# A minibinder against bacterial dihydrofolate reductase

The target is a bacterial dihydrofolate reductase, the enzyme that reduces dihydrofolate to tetrahydrofolate. The site combines hydrophobic side chains, exposed loop backbone and several basic residues. All structures and effects on binding described here come from computational prediction, not laboratory measurement.

Target sequence: MSAVVPKLSIIAAVADNGVIGIDNRLPWHLPADLAHFKRLTLGKPILMGRRTWESLPGLLPHRTHVVISRNPDYRAEGGFVVTSLDQAIEQFGDVDELMLIGGAQLYAQALPRAARLYLTEVHIEPEGDAFFPAIDPAEWREVERIEGRVDERNPIPHHFVTYQRSSQ

Starting binder, 85 residues: MLTEEEKKKKARNFLFLIKYQMKFLADEGDDISDNAFGAKTAEDYIEVLKKAKKILPDFKKRTGMKESFFKRIIKEIEELIELLK

Folding the sequences together gives this model.
């Protein structure tokens, strides 16, 4: 049983059927979710797996990019490479909040240890090959729900939801 | 073998991909998507692709865009221009 890390948060956009991706990309276009993601991660270390790192077009300003790879020789230009989630927390955890941004394997590994979830609930059921792990409603309390504005630029119904781990 | 409409759709989708990545890196790219929305002919799409090719080197220098990603984007732009001719 892994100990909870109070500073560890997960951020993800998750479809109603649990899908988070297909072929290493999002199966939707939702600019409001990108804006939400950038606002929540600004100024914080962002933790990610190798495939997530390789899918990024580059470095986001004002964020430390931490790439978790079991290959100790892996190089991430402009980012920091660690070999485990534990090493990421040890080396970059002297902060108010660590933001794990994906992918699916890391979400599953981190969920038992995370203290907070920032989930964008995307109300569609796309085909996908990557899924967010099931969350236990006994362990997670919804503390905020914001209805996303649906318009021409953001045509998919969505909510920005924050969960806090139940203390007990 | 792609039809002319399939070639235009491929170019349009790629221009929106470029816009999305520019929004990711620096909240830019609306001009590219706006021009792509207005494009109707193969020549229109070629012009928008050429404009994107012209602005991306400076964008890369001003942002954290990866060299490998930049090279892939430029190569795909060049291939799409040839496809549309």
């Amino acid at each position: 049983m892994s100990a909870v890390v109070p500073k560890l948060s997960i951020i993800a956009a998750v479809a109603d059927n649990g899908v988070i991706g297909i072929d290493n990309r999002l199966p939707w276009h939702l600019p409001a979710d990108l804006a939400h993601f950038k606002r929540l991660t600004l100024g914080k270390p962002i933790l990610m797996g190798r495939r997530t790192w390789e899918s990024l077009p580059g470095l986001l300003p004002h964020r430390t990019h931490v790439v978790i790879s079991r290959n100790p020789d892996y190089r991430a230009e402009g980012g920091f490479v660690v070999t485990s989630l534990d090493q990421a927390i040890e080396q970059f955890g002297d902060v108010d909040e660590l933001m794990l941004i994906g992918g699916a394997q890391l979400y599953a590994q981190a969920l038992p240890r995370a203290a907070r979830l920032y989930l964008t609930e995307v109300h569609i059921e796309p085909e996908g090959d990557a899924f967010f792990p099931a969350i236990d409603p006994a362990e997670w309390r919804e503390v905020e729900r914001i209805e996303g504005r649906v318009d021409e630029r953001n045509p998919i119904p969505h909510h920005f939801v924050t969960y806090q781990r139940s203390s007990q | 073998m792609l039809t002319e409409e399939e070639k235009k759709k491929k170019a349009r989708n790629f221009l929106f991909l470029i816009k999305y990545q520019m929004k990711f890196l620096a909240d830019e790219g609306d001009d590219i998507s706006d021009n792509a929305f207005g494009a109707k002919t193969a020549e229109d799409y070629i012009e928008v692709l050429k404009k994107a090719k012209k602005i991306l080197p400076d964008f890369k220098k001003r942002t954290g865009m990866k060299e490998s990603f930049f090279k892939r984007i430029i190569k795909e732009i060049e291939e799409l221009i040839e496809l549309l001719k």

In the starting design, the binder's first helix sets Phe24 against target Leu34, Leu56, Pro57 and Leu60. Binder Gln21, Leu25, Lys66 and Phe69 also gather around target Pro57. Each variant is made from the running best, initially this design, and compared with it.

## The binder's loops

The bottom line on Asp27Arg is that predicted binding is about the same. Binder Asp27, in a loop, forms a salt bridge with target Lys38, whereas arginine finds no steady partner. The backbone of binder Ala26 gains a hydrogen bond to that lysine, which may offset the loss, although binder Lys23 now lies near the like charge of target Arg153. The mutation is not kept.

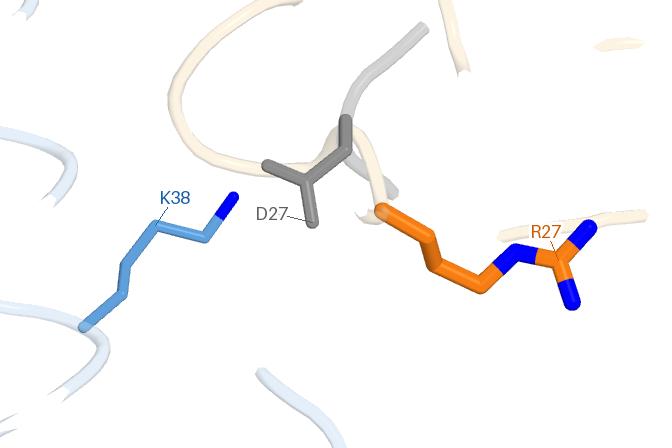
Asp27Arg beside target Lys38, with the old side chain gray, the new one orange and target residues blue. Only one of the repeated predictions is pictured each time, with dashes for its possible hydrogen bonds; some don't hold up in repeat predictions, and the text doesn't count them.

Toward the target, Gly64Phe/Phe69Met is computed to be roughly neutral. Binder loop residue 64 retains its backbone hydrogen bond with target Leu59 and adds packing against Leu59 and Pro61. In the fourth helix, methionine touches target Pro57 as phenylalanine does. Binder Asp30 also gains a salt bridge with target Arg153, yet the added contacts bring no net benefit, and neither mutation is retained.

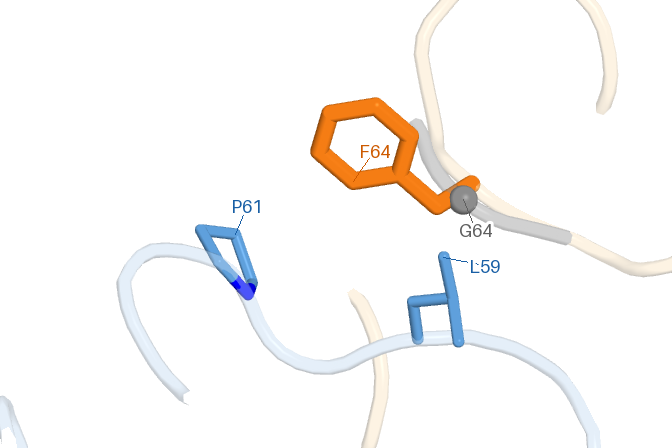
Gly64Phe with target Leu59 and Pro61.

The outcome of Lys66Gly for engagement of the target is a large predicted loss. The binder's lysine reaches from a loop to hydrogen-bond with the backbone of target Trp53 and Leu56, lying against Trp53, Pro57 and Gly58. With glycine, the complex cannot be modelled reliably. Removing the side chain and loosening the loop probably costs an anchor, and Lys66 stays.

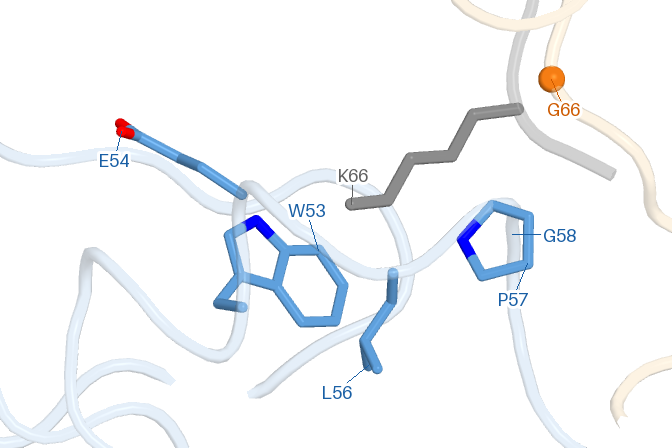
Lys66Gly with target Trp53, Leu56, Pro57 and Gly58.

## Around target Pro57 and Leu34

For Phe69Trp, the bottom line is essentially unaffected binding in the prediction. The larger ring extends the binder's contact from target Pro57 to Ser55 and Leu56, and donates a hydrogen bond to the Leu56 backbone. There is evidently room for it, but the contacts do not explain why it brings no gain. The starting design remains the running best.

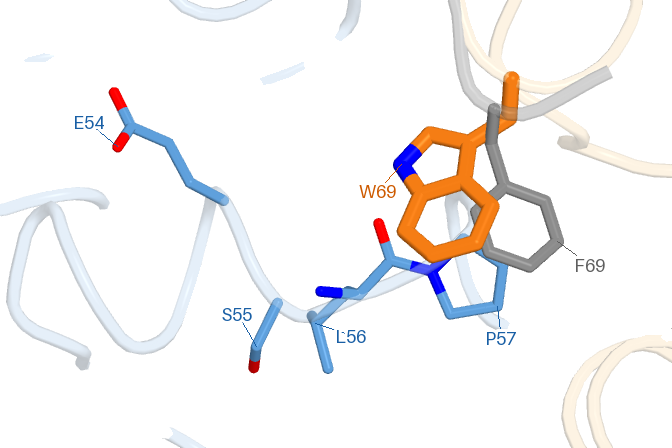
Phe69Trp with target Ser55, Leu56 and Pro57.

Against this target, Phe24Asp is predicted to be strongly unfavorable. Binder Phe24 sits among three target leucines and Pro57, while its backbone hydrogen-bonds to target Lys38. The aspartate variant has no dependable bound arrangement and is dropped. A short, charged side chain would probably leave this hydrophobic patch unfilled and shed its water without compensation.

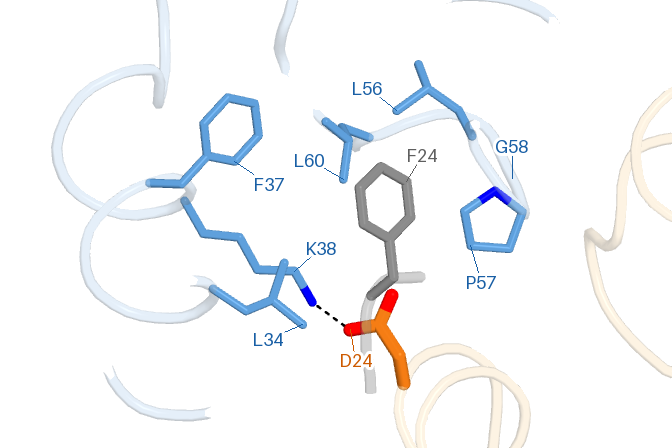
Phe24Asp with target Leu34, Lys38, Leu56, Pro57 and Leu60.

The modelled outcome of Lys23Ile for target engagement is no appreciable change. This first-helix position keeps its backbone hydrogen bond to target Lys38 and adds nonpolar contact with Pro31 and Leu34. Binder Tyr20 also settles against target Leu30 and Pro31, bonding to the Leu30 backbone. Isoleucine seems compatible with this surface, but it is not carried forward.

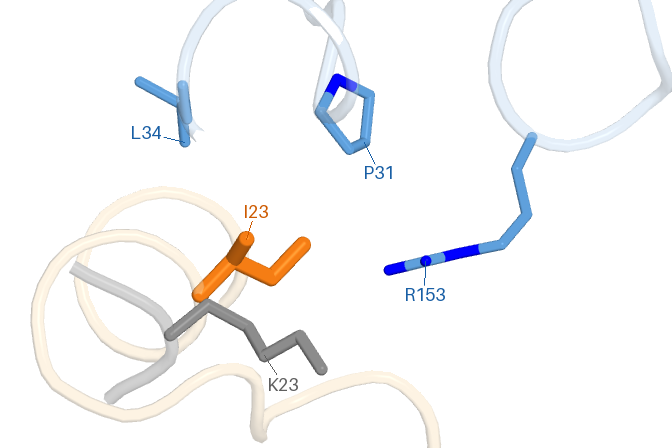
Lys23Ile with target Pro31, Leu34 and Arg153.

## Target Arg25 and Trp53

The bottom line on Leu17Tyr is improved predicted binding. Leucine at this first-helix position has no steady target contact, whereas tyrosine rests against target Arg25, plausibly because an aromatic face suits arginine's flat, charged group. Binder Phe14, Lys19 and Tyr20 gain contacts with target Arg25, His29 and Leu26, respectively, while binder Gly64 loses its backbone bond to target Leu59. This variant becomes the running best.

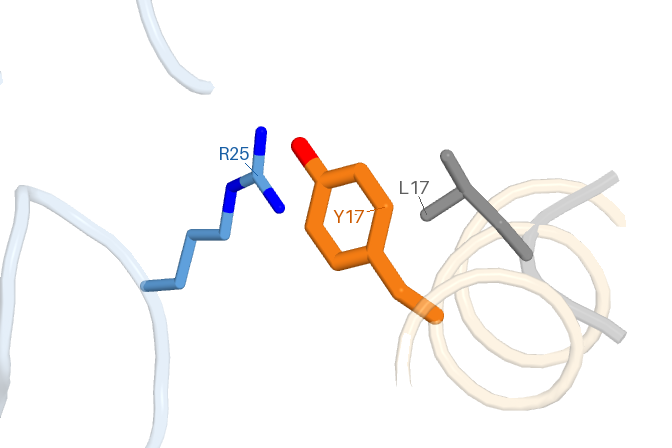
Leu17Tyr with target Arg25.

Lys66Arg has little computed effect on binding to the target. Arginine preserves the hydrogen bonds to the backbone of target Trp53, Leu56 and Pro57, though packing against Pro57 and Gly58 lapses and binder Tyr20 leaves target His29. Taken with the glycine variant, this suggests that a long, positively charged hydrogen-bond donor matters more than its exact shape. The running best keeps lysine.

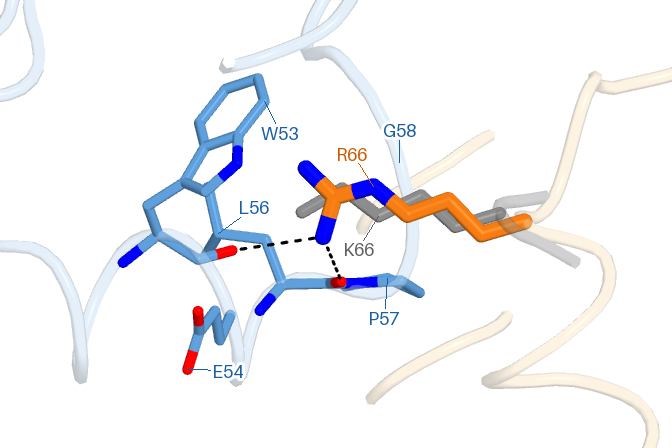
Lys66Arg with target Trp53, Leu56, Pro57 and Gly58.

For engagement of the target, the expected outcome of Glu76Asn is little change. In the running best, Glu76 of the fourth helix forms a salt bridge with target Arg25, which the shorter, neutral asparagine only grazes. Binder Tyr20 loses contact with target His29, and binder Arg72 loses a hydrogen bond to the backbone of target Glu54. The salt bridge appears dispensable, perhaps because water competes for both charges. The mutation is not adopted.

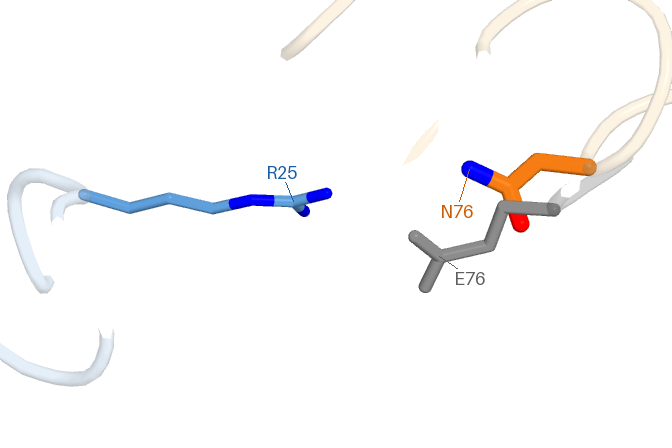
Glu76Asn with target Arg25.

## Target His29 and Pro31

With Lys19Tyr, the bottom line is greatly improved predicted binding. Binder Lys19, on the first helix, touches target His29 but places a positive charge near target Arg153. Tyrosine removes that charge and covers both His29 and Pro31. Target Arg153 gains a hydrogen bond with binder Ser33 and packing from binder Phe37, while losing its salt bridge with binder Asp30; binder Tyr20 also parts from target His29. Relief of repulsion and broader packing may both contribute. The new running best carries Leu17Tyr/Lys19Tyr.

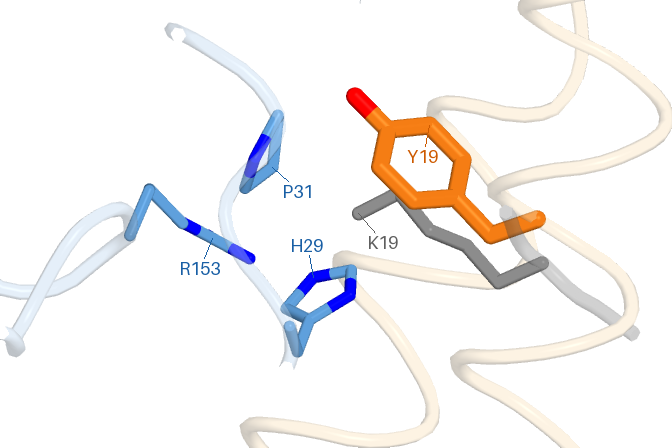
Lys19Tyr with target His29, Pro31 and Arg153.

## The binder's first and fourth helices

Tyr17Ser/Phe69Tyr is modelled as highly unfavorable for binding the target. Serine gives up the contact with target Arg25, and binder Tyr69 touches target Pro57 but no longer Leu56. Among other shifts, binder Phe24 loses target Leu34, while binder Tyr20 gains target Leu30. The earlier benefit of Tyr17 makes its removal a plausible cause, but this pair does not separate the two mutations. Both are discarded.

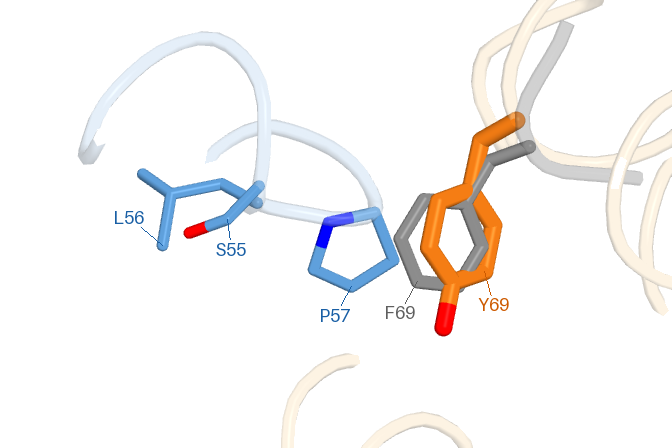
Phe69Tyr with target Ser55, Leu56 and Pro57.

The outcome of Phe24Leu/Phe69Ile for target engagement is a predicted improvement. Binder Leu24 keeps target Leu34, Pro57 and Leu60 and exchanges Leu56 for the target's Phe37, while binder Ile69 retains only Pro57. Binder Tyr20 regains target His29 and bonds to the Leu30 backbone, and binder Lys23 meets target Leu34. The backbone bonds from binder positions 23 and 24 to target Lys38 disappear, as does the bond from binder Ser33 to target Arg153. Smaller hydrophobic side chains may let the helices seat better, though neither mutation can be credited alone. Both join the running best.

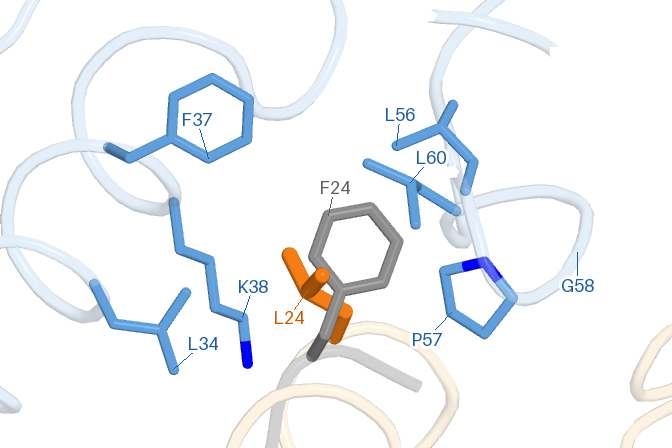
Phe24Leu with target Leu34, Phe37, Leu56, Pro57 and Leu60.

## Target Arg153 and the Gly58 loop

The bottom line on Phe37Leu, in the binder's second helix, is that computed binding hardly moves. Leucine lies against target Arg153 just as phenylalanine does, so this contact does not seem to require an aromatic ring. The running best is unchanged.

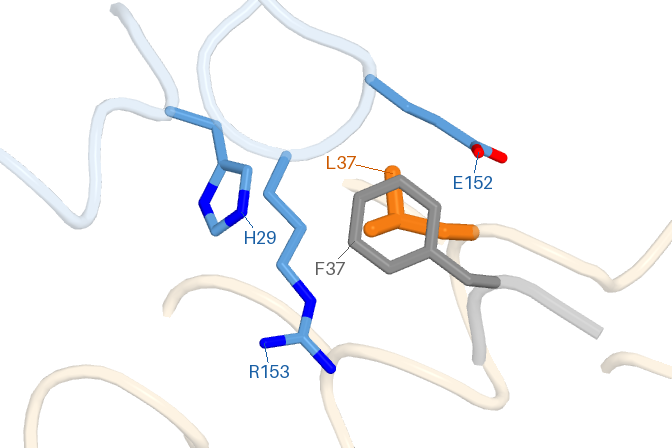
Binder Phe37Leu with target His29, Glu152 and Arg153.

Leu25Arg, in the binder's first helix, is predicted to be unfavorable toward the target. Arginine keeps leucine's contacts with target Pro57 and Gly58 and adds a hydrogen bond to the Leu59 backbone. Binder Gln21, Lys23 and Lys66 gain interactions with target Ser55, Lys38 and Leu56, respectively. These contacts do not explain the loss, though partly burying a charge may cost more than they return. Leu25 stays.

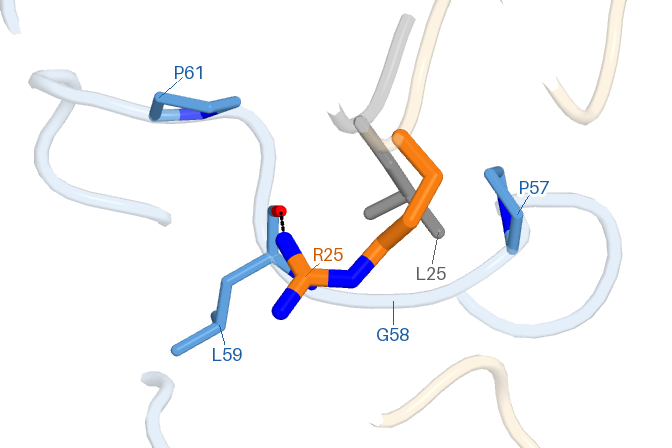
Binder Leu25Arg with target Pro57, Gly58, Leu59 and Pro61.

The outcome of Phe16Val/Leu25Met for engagement of the target is a large computed loss. Both first-helix positions keep their target partners, His29 for residue 16 and Pro57 and Gly58 for residue 25, while binder Phe37 loses target Arg153. Valine offers less surface and suits helices less well, and methionine is more flexible than leucine. Either could contribute, but the contacts leave the cause unresolved. Neither mutation is kept.

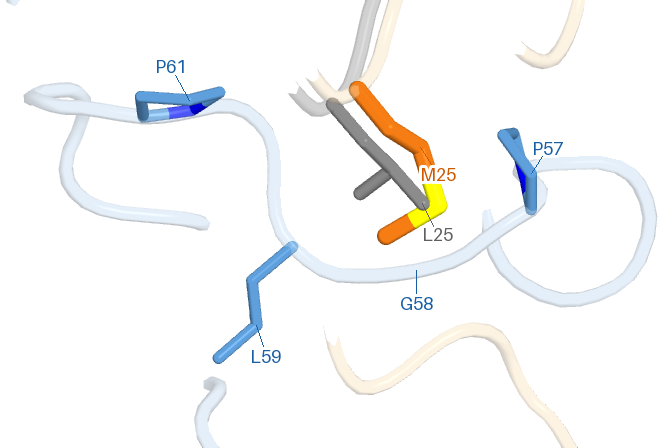
Leu25Met with target Pro57, Gly58, Leu59 and Pro61.

## The whole interface

The best design overall carries Leu17Tyr/Lys19Tyr/Phe24Leu/Phe69Ile. Its predicted binding is far better than that of the starting design, and its interface is modelled with confidence.

Final binder: MLTEEEKKKKARNFLFYIYYQMKLLADEGDDISDNAFGAKTAEDYIEVLKKAKKILPDFKKRTGMKESIFKRIIKEIEELIELLK

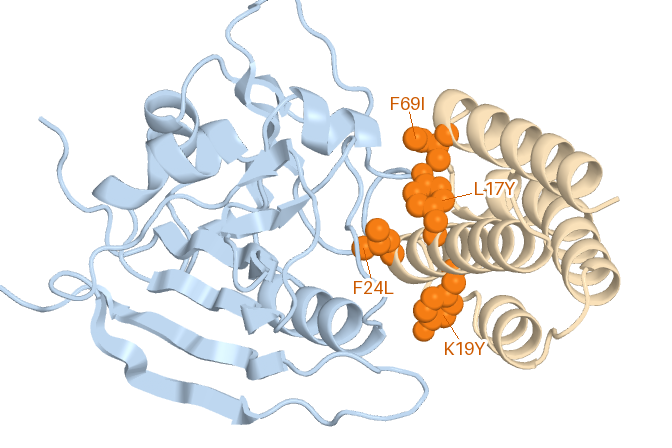
The final complex, with the target pale blue, the binder pale orange and side chains that differ from the start as orange spheres.

The predictions favor a binder whose first helix presents aromatic side chains followed by aliphatic ones. Binder Phe14 and Tyr17 meet target Arg25, while binder Phe16, Tyr19 and Tyr20 gather around target His29. Binder Leu24 occupies the hydrophobic patch formed by target Leu34, Phe37, Pro57 and Leu60, with binder Leu25 and Ile69 also covering that proline. As a pair, leucine at 24 and isoleucine at 69 are preferred to two phenylalanines. Binder position 66 calls for lysine or arginine to reach the target's backbone, whereas positions 23, 27, 37, 64 and 76 tolerate the substitutions tried.

The predictions disfavor aspartate at binder position 24, arginine at 25, glycine at 66 and lysine at 19 beside target Arg153, as well as the pairs Tyr17Ser/Phe69Tyr and Phe16Val/Leu25Met. They favor well-fitted aromatic and hydrophobic contact around a preserved anchor to the target's backbone, and an extra hydrogen bond or salt bridge does not by itself signal better predicted binding.